Q: The target is a PadR family transcriptional regulator from Methanobacterium.

Target sequence: MSRSGIKQENLKDIHDKIEEIKGLNSLKMWILHVLEHGPKNGVEIMDAVGEHHNAFYNHINENILPPGHGNKQENVKWEFKKPLPGSVYPMLKKMVNENLIIKQHDGRYNITEGGLEIVYKIFGFPKDTNDESNREKAVKYALSEISVCILYLEDVQKEQLVYHKDLIVSLVERLKKIQDLIES

Starting binder sequence: MVRIALKMLTLFSQEFEPELRERIKKLTLKERENAAMYFFDFYMSSGGNPSVEEFEEAVEDFLNRL

Folding the sequences together gives this model.
């Protein structure tokens, strides 16, 4: 706890979100990401994960790391690894057992509501729905997103924040109005 | 991807050692985006559940290359 710099129990939601992300295997996260837009079979999943990872890795090496620090494979300390059938299929089986995905009769896997909820918890895209239980979750997700955005802004240099003073003041006033409404 | 990478670095940096967190706070916005992308590439390439110390090492590696 002290190592993280988190001081107050009212930041417990931030700590819980970090622990949830730390518990999520990176391959599981890739699989959920590629299935977000529709069902895929195991081969299609491996290809999609490989393509996304490869494009991301190349972008890092070509655009973010300084050129000329050795060959491109040595610009980062870790090696790009393609997902292999020996790791992907056991993970797919595990994720089916966890009800994060389902295997359809045609052999394709599709993301479930449970899997989408993990995506939303991690990436912070609250879904506005008419279902009352989903509305309560959407409020919680929205507040979590605000908290993460505030953490980001707290770490931004003051020189970058001063350009946005009027907007910041406006947001503070709007949050105060919400607080006043619930206390009246 | 940059938005997600920034969120993950912001979240994980709350648990980093204070000295490393202060180095991150001193970055320009562009440098912070690049650090976040480097950090996120480490996480997505790891194949496992990296420790906070492993995440710190990845960010520190980037900062030492600036």
């Amino acid at each position: 706890m002290s190592r993280s710099g988190i001081k107050q129990e009212n930041l417990k939601d931030i700590h819980d979100k970090i622990e949830e992300i730390k518990g999520l295997n990176s391959l599981k996260m890739w699989i959920l990401h590629v299935l977000e837009h529709g069902p895929k079979n195991g081969v299609e999943i491996m290809d999609a994960v490989g393509e996304h990872h490869n494009a991301f890795y190349n972008h890092i090496n070509e655009n973010i790391l300084p050129p000329g620090h050795g060959n491109k494979q040595e610009n980062v300390k870790w090696e790009f690894k393609k997902p292999l059938p020996g790791s992907v299929y056991p993970m797919l089986k595990k994720m089916v057992n966890e009800n994060l995905i389902i295997k359809q009769h045609d052999g394709r896997y599709n993301i479930t509501e449970g899997g989408l909820e993990i995506v939303y918890k991690i990436f912070g895209f609250p879904k506005d729905t008419n279902d009352e239980s989903n509305r309560e979750k959407a409020v919680k997700y929205a507040l979590s997103e605000i908290s993460v955005c505030i953490l980001y802004l707290e770490d931004v240099q003051k020189e970058q924040l001063v350009y946005h003073k009027d907007l910041i003041v406006s947001l503070v006033e709007r949050l105060k109005k919400i607080q006043d409404l619930i206390e009246s | 991807m940059v938005r997600i990478a920034l969120k993950m670095l912001t979240l994980f940096s709350q648990e980093f050692e204070p000295e490393l967190r202060e180095r991150i706070k001193k970055l320009t916005l562009k440098e912070r985006e690049n650090a976040a992308m480097y950090f996120f590439d480490f996480y997505m390439s790891s194949g496992g559940n990296p420790s906070v110390e492993e995440f710190e090492e990845a960010v520190e590696d980037f900062l030492n290359r600036l």

A: All structures and binding changes here are computed predictions, not laboratory observations.

Q: Is the binder mutation R21N deleterious to binding?

A: Yes, it is predicted to be deleterious. R21, in the binder's second helix, forms a salt bridge with target D155. Asparagine is shorter and uncharged, so losing that pairing may be the cause, but the mutant cannot be placed reliably on the target. R21 stays.

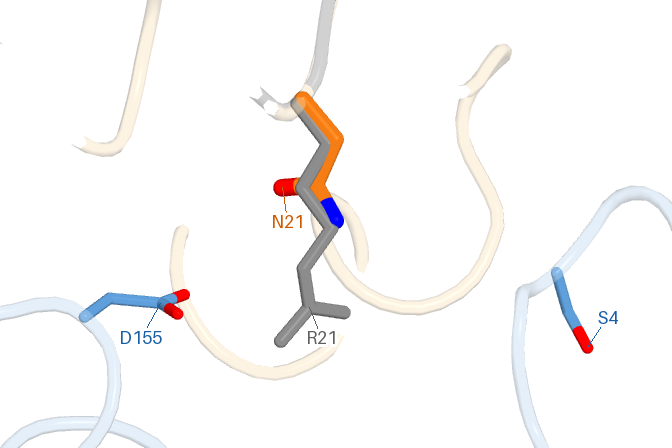
R21N, overlaid on the earlier design's pose near target S4 and D155, with the old side chain gray, the new one orange and target residues blue. Here and below, any dashes link polar atoms that lie close in one sampled model; the discussion ignores those that don't recur across predictions.

Q: Does E53Y reduce the binder's affinity?

A: No, predicted affinity stays about level. Neither side chain makes lasting contact with the target from this spot in the fourth helix, which probably explains the indifference. E53 is retained.

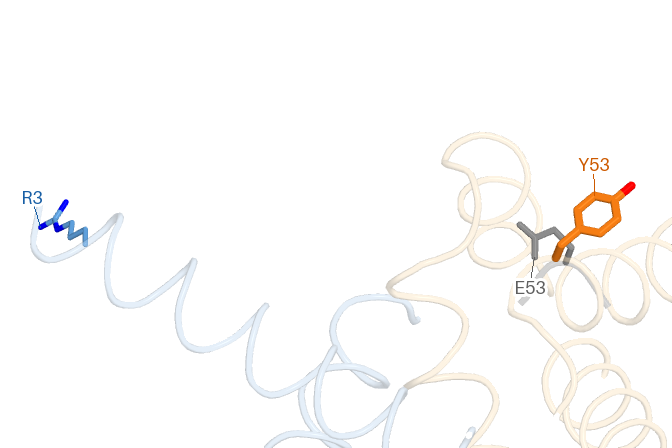
E53Y near target R3.

Q: Should D41F be considered a gain-of-binding mutant?

A: Yes, it gains predicted binding. In the third helix, aspartate lies against target F56 and I60 and hydrogen-bonds to W78. Phenylalanine trades that bond for packing against all of these, plus H53 and Y57. This largely aromatic patch seems to suit a nonpolar ring better than a charge. The mutant becomes the best design so far.

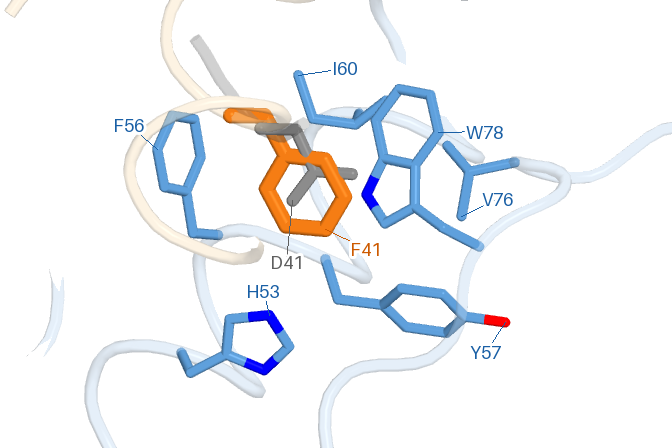
D41F among target H53, F56, Y57, I60 and W78.

Q: Would you keep E15Y or drop it?

A: Drop it; predicted binding suffers. E15, in the first helix, hydrogen-bonds to target H15 and rests against I18, though it sits near the like-charged E19. Tyrosine removes that charge but may be too bulky. The mutant's docked position is too uncertain to tell.

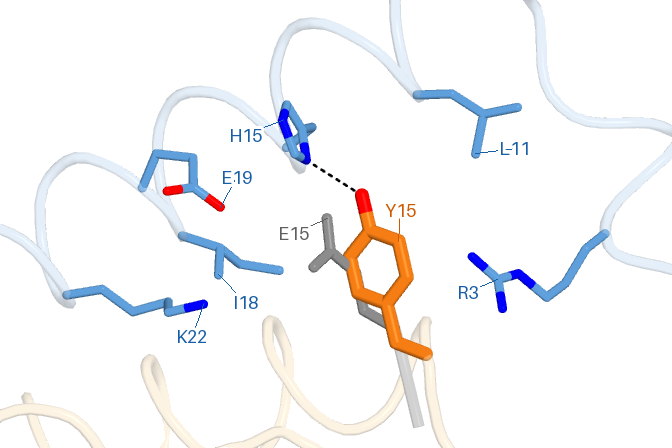
E15Y near target H15, I18, E19 and K22.

Q: Does D61I help or hurt?

A: It hurts, in the model. Both side chains only graze target W78 from the fourth helix. Binder R65 loses contact with target L65, but the contacts offer no clear explanation. D61 stays.

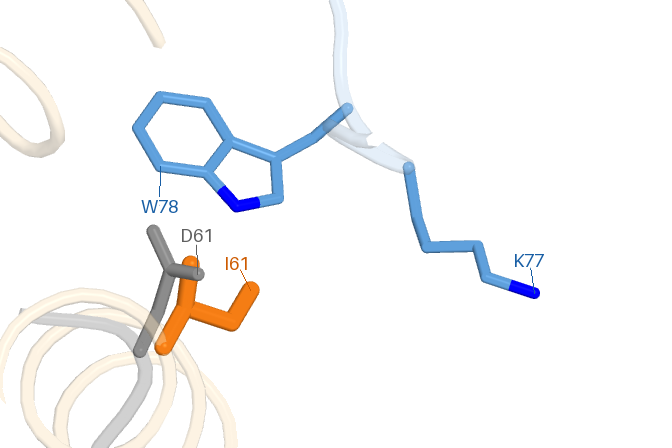
D61I beside target K77 and W78.

Q: Is Q14K likely to gain or lose affinity?

A: Likely neither; predicted affinity holds. In the first helix, glutamine lies against target I14 and L151. Lysine keeps I14, gives up L151 and forms a salt bridge with D155. The gain and loss may cancel, and the mutation is not adopted.

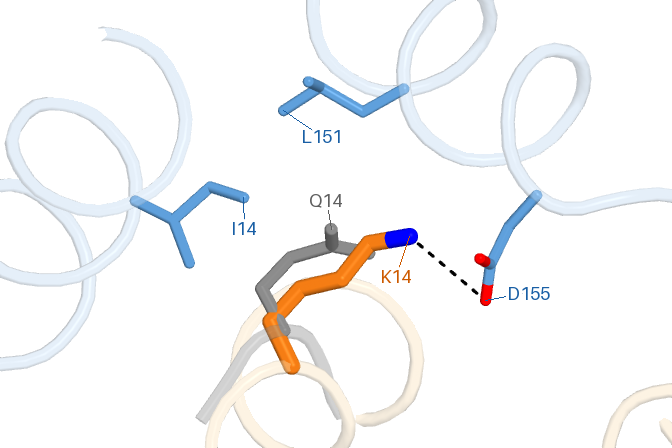
Q14K with target I14, L151 and D155.

Q: Is Y43F deleterious to binding?

A: No, it is predicted to be advantageous. This third-helix tyrosine contacts target S26 and M29, with a backbone hydrogen bond to S26. Phenylalanine keeps M29 and meets I21 instead of S26. Shedding the hydroxyl plausibly lets the ring settle among these nonpolar side chains. The best design so far now carries D41F and Y43F.

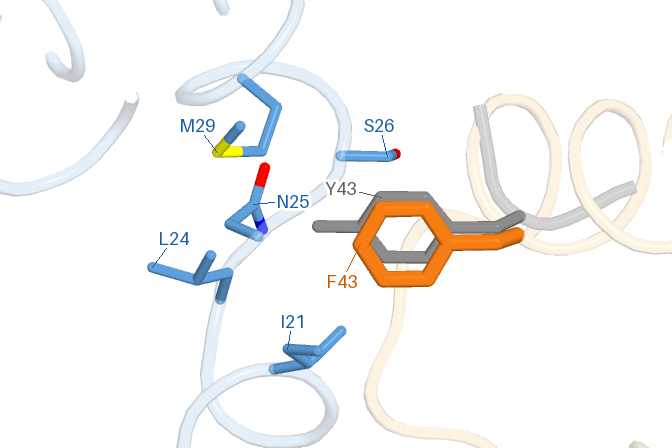
Y43F near target I21, S26 and M29.

Q: Does K7R reduce affinity?

A: Yes, it reduces predicted affinity. From the first helix, lysine forms a salt bridge with target E145 and hydrogen-bonds to the backbone of F123. Arginine keeps the bridge, but shifts its hydrogen bond to I122 and approaches the target's positive K17. Repulsion or a poorer fit of the larger group may be responsible. K7 stays.

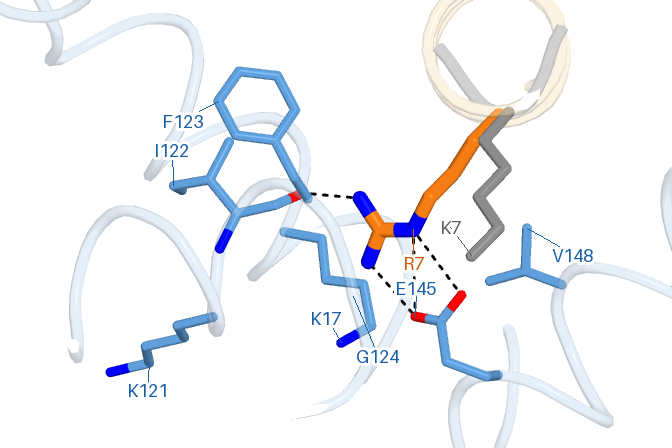
K7R with target K17, I122, F123 and E145.

Q: Should M37Y be considered a gain-of-binding mutant?

A: No, it loses predicted binding. Both residues meet target F56 and I64 from the third helix, while binder F41 and L66 lose contact with target V76 and P66, respectively. A rigid ring may disturb the surrounding fit. M37 stays.

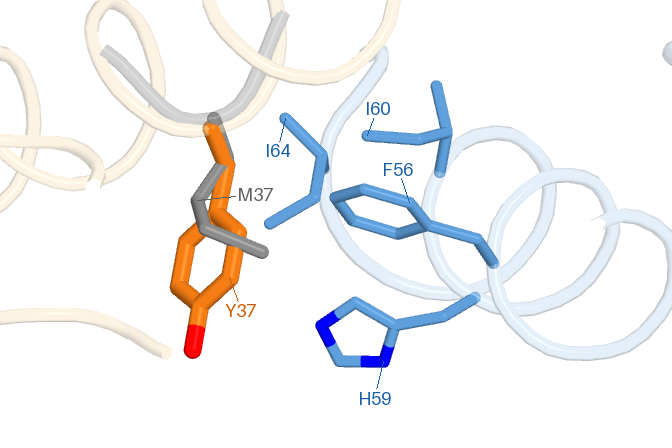
M37Y near target F56, I60 and I64.

Q: Would you keep Y38A or drop it?

A: Drop it; predicted binding suffers badly. This third-helix tyrosine spans target I60, L65, V76 and W78, whereas alanine reaches only W78. Binder F41 also loses touch with target H53 and V76. The large side chain apparently fills a hydrophobic patch and supports the packing nearby.

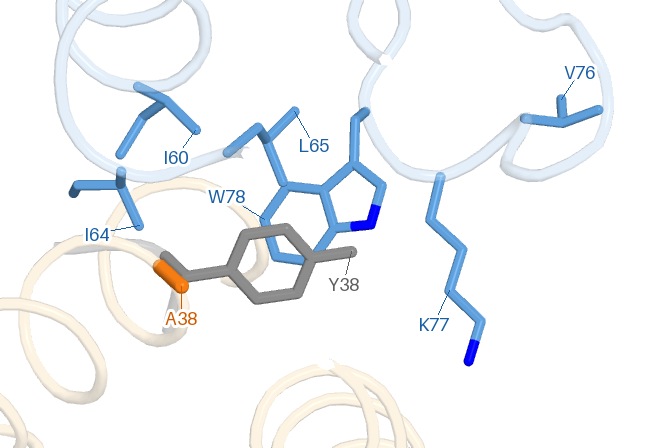
Y38A with target I60, L65, V76 and W78.

Q: Does L27F help or hurt?

A: It is predicted to hurt. In the loop before the third helix, either residue merely brushes target Q157. Binder K25 loses a salt bridge with target D155, but the contacts at position 27 do not explain the decline. L27 stays.

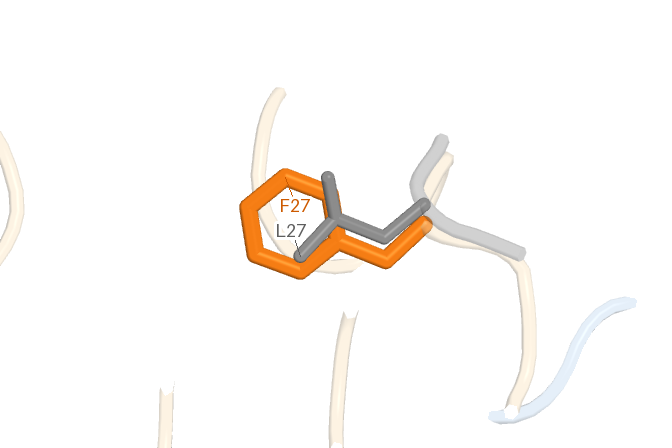
L27F, with no target residue close enough to show.

Q: Is G47F likely to gain or lose affinity?

A: Likely to gain, and by a large predicted margin. Glycine, in the loop after the third helix, offers only a backbone hydrogen bond to target S26. Phenylalanine preserves it and nestles against target L27, W30, V49, H53, K81, K82 and P83. The ring appears to fill a vacant pocket lined by nonpolar groups and the hydrocarbon stems of lysines. G47F joins D41F and Y43F in the best design so far.

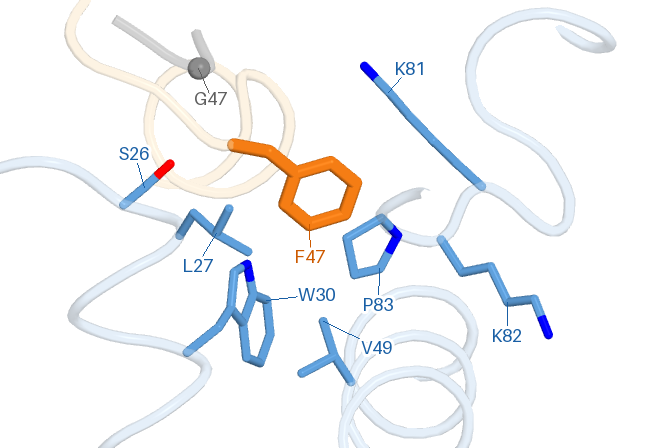
G47F among target S26, L27, W30, V49, K81, K82 and P83.

Q: Is M37I deleterious to binding?

A: No, it is neutral in the model. Methionine now lies against target I60 and I64, and isoleucine retains only I64. Given the tyrosine result, this site seems to tolerate an aliphatic side chain better than a bulky ring. M37 is retained.

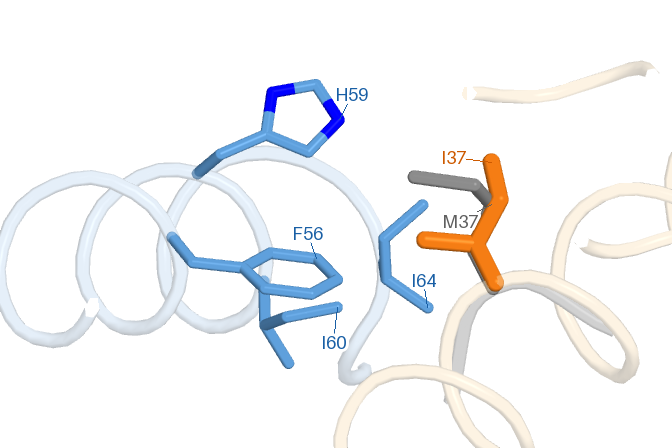
M37I near target I60 and I64.

Q: With G47F in place, does Q14K reduce affinity?

A: No, predicted affinity is again about unchanged. Lysine keeps glutamine's current contacts, target I18 and L151, and adds the salt bridge to D155. That pairing seems to bring little net benefit, perhaps because water competes for the charges. Q14 stays.

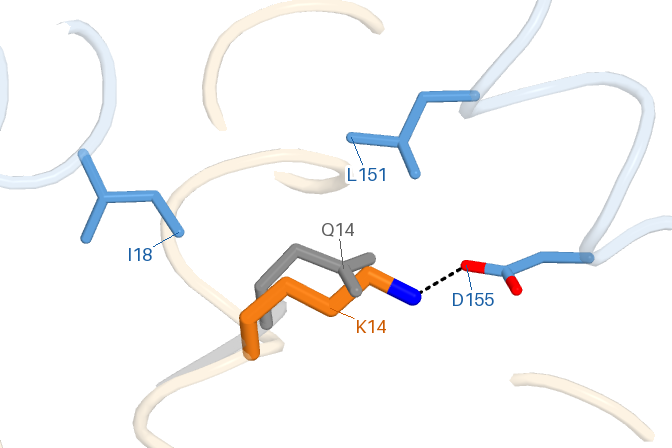
Q14K with target I18, L151 and D155.

Q: Should L27M be considered a gain-of-binding mutant?

A: No, predicted binding is neutral. Like leucine and phenylalanine, methionine scarcely reaches target Q157. The loop may accept a flexible chain more easily than a ring, though the contacts cannot show this. L27 remains.

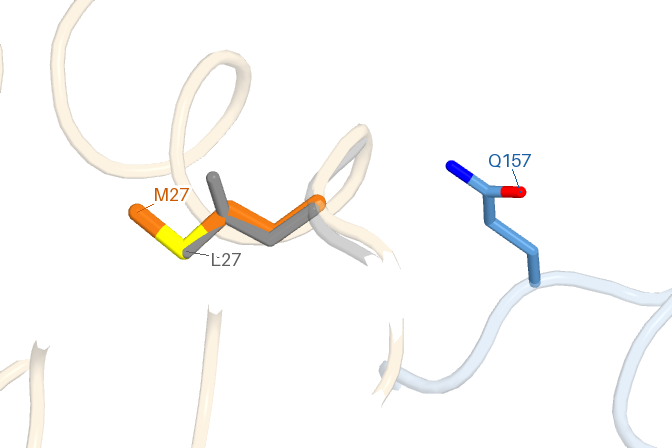
L27M near target Q157.

Q: Would you keep R32Y or drop it?

A: Either way; predicted binding hardly shifts. In the third helix, arginine lies against target Y152 and D155 and hydrogen-bonds to the backbone of D155. Tyrosine keeps only Y152, suggesting that the D155 contacts are dispensable or that ring packing compensates. R32 is retained.

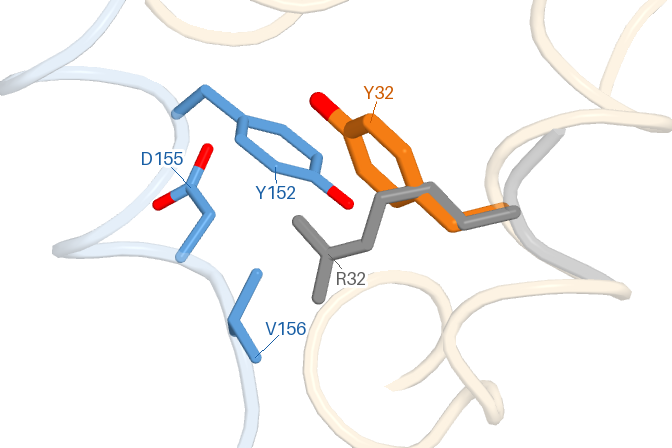
R32Y with target Y152, D155 and V156.

Q: Which design is best overall?

A: The one combining D41F, Y43F and G47F. Its modelled interface is confident, and it is predicted to bind far better than the starting design.

Final binder sequence: MVRIALKMLTLFSQEFEPELRERIKKLTLKERENAAMYFFFFFMSSFGNPSVEEFEEAVEDFLNRL

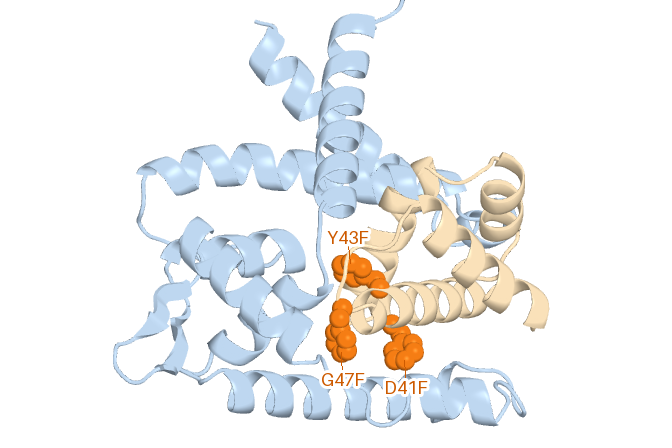
The final complex, with the target pale blue, the binder pale orange and side chains that differ from the start as orange spheres.

Q: What does this target want from a binder?

A: The predictions favor large, mostly nonpolar side chains along the binder's third helix and the following loop. Binder F47 fills the pocket by target W30 and P83, F41 covers the patch around target F56, Y57 and W78, and Y38 rests against target L65. Position 43 prefers phenylalanine to tyrosine, and position 37 accepts methionine or isoleucine.

They also favor keeping binder K7 opposite target E145, E15 beside target I18 and K22, and R21, which initially pairs with target D155. Avoid shrinking binder Y38, swapping K7 for arginine or putting isoleucine at 61. Aromatic rings fare poorly at binder positions 15, 27 and 37, so added bulk appears to pay only where it gains new packing against the target.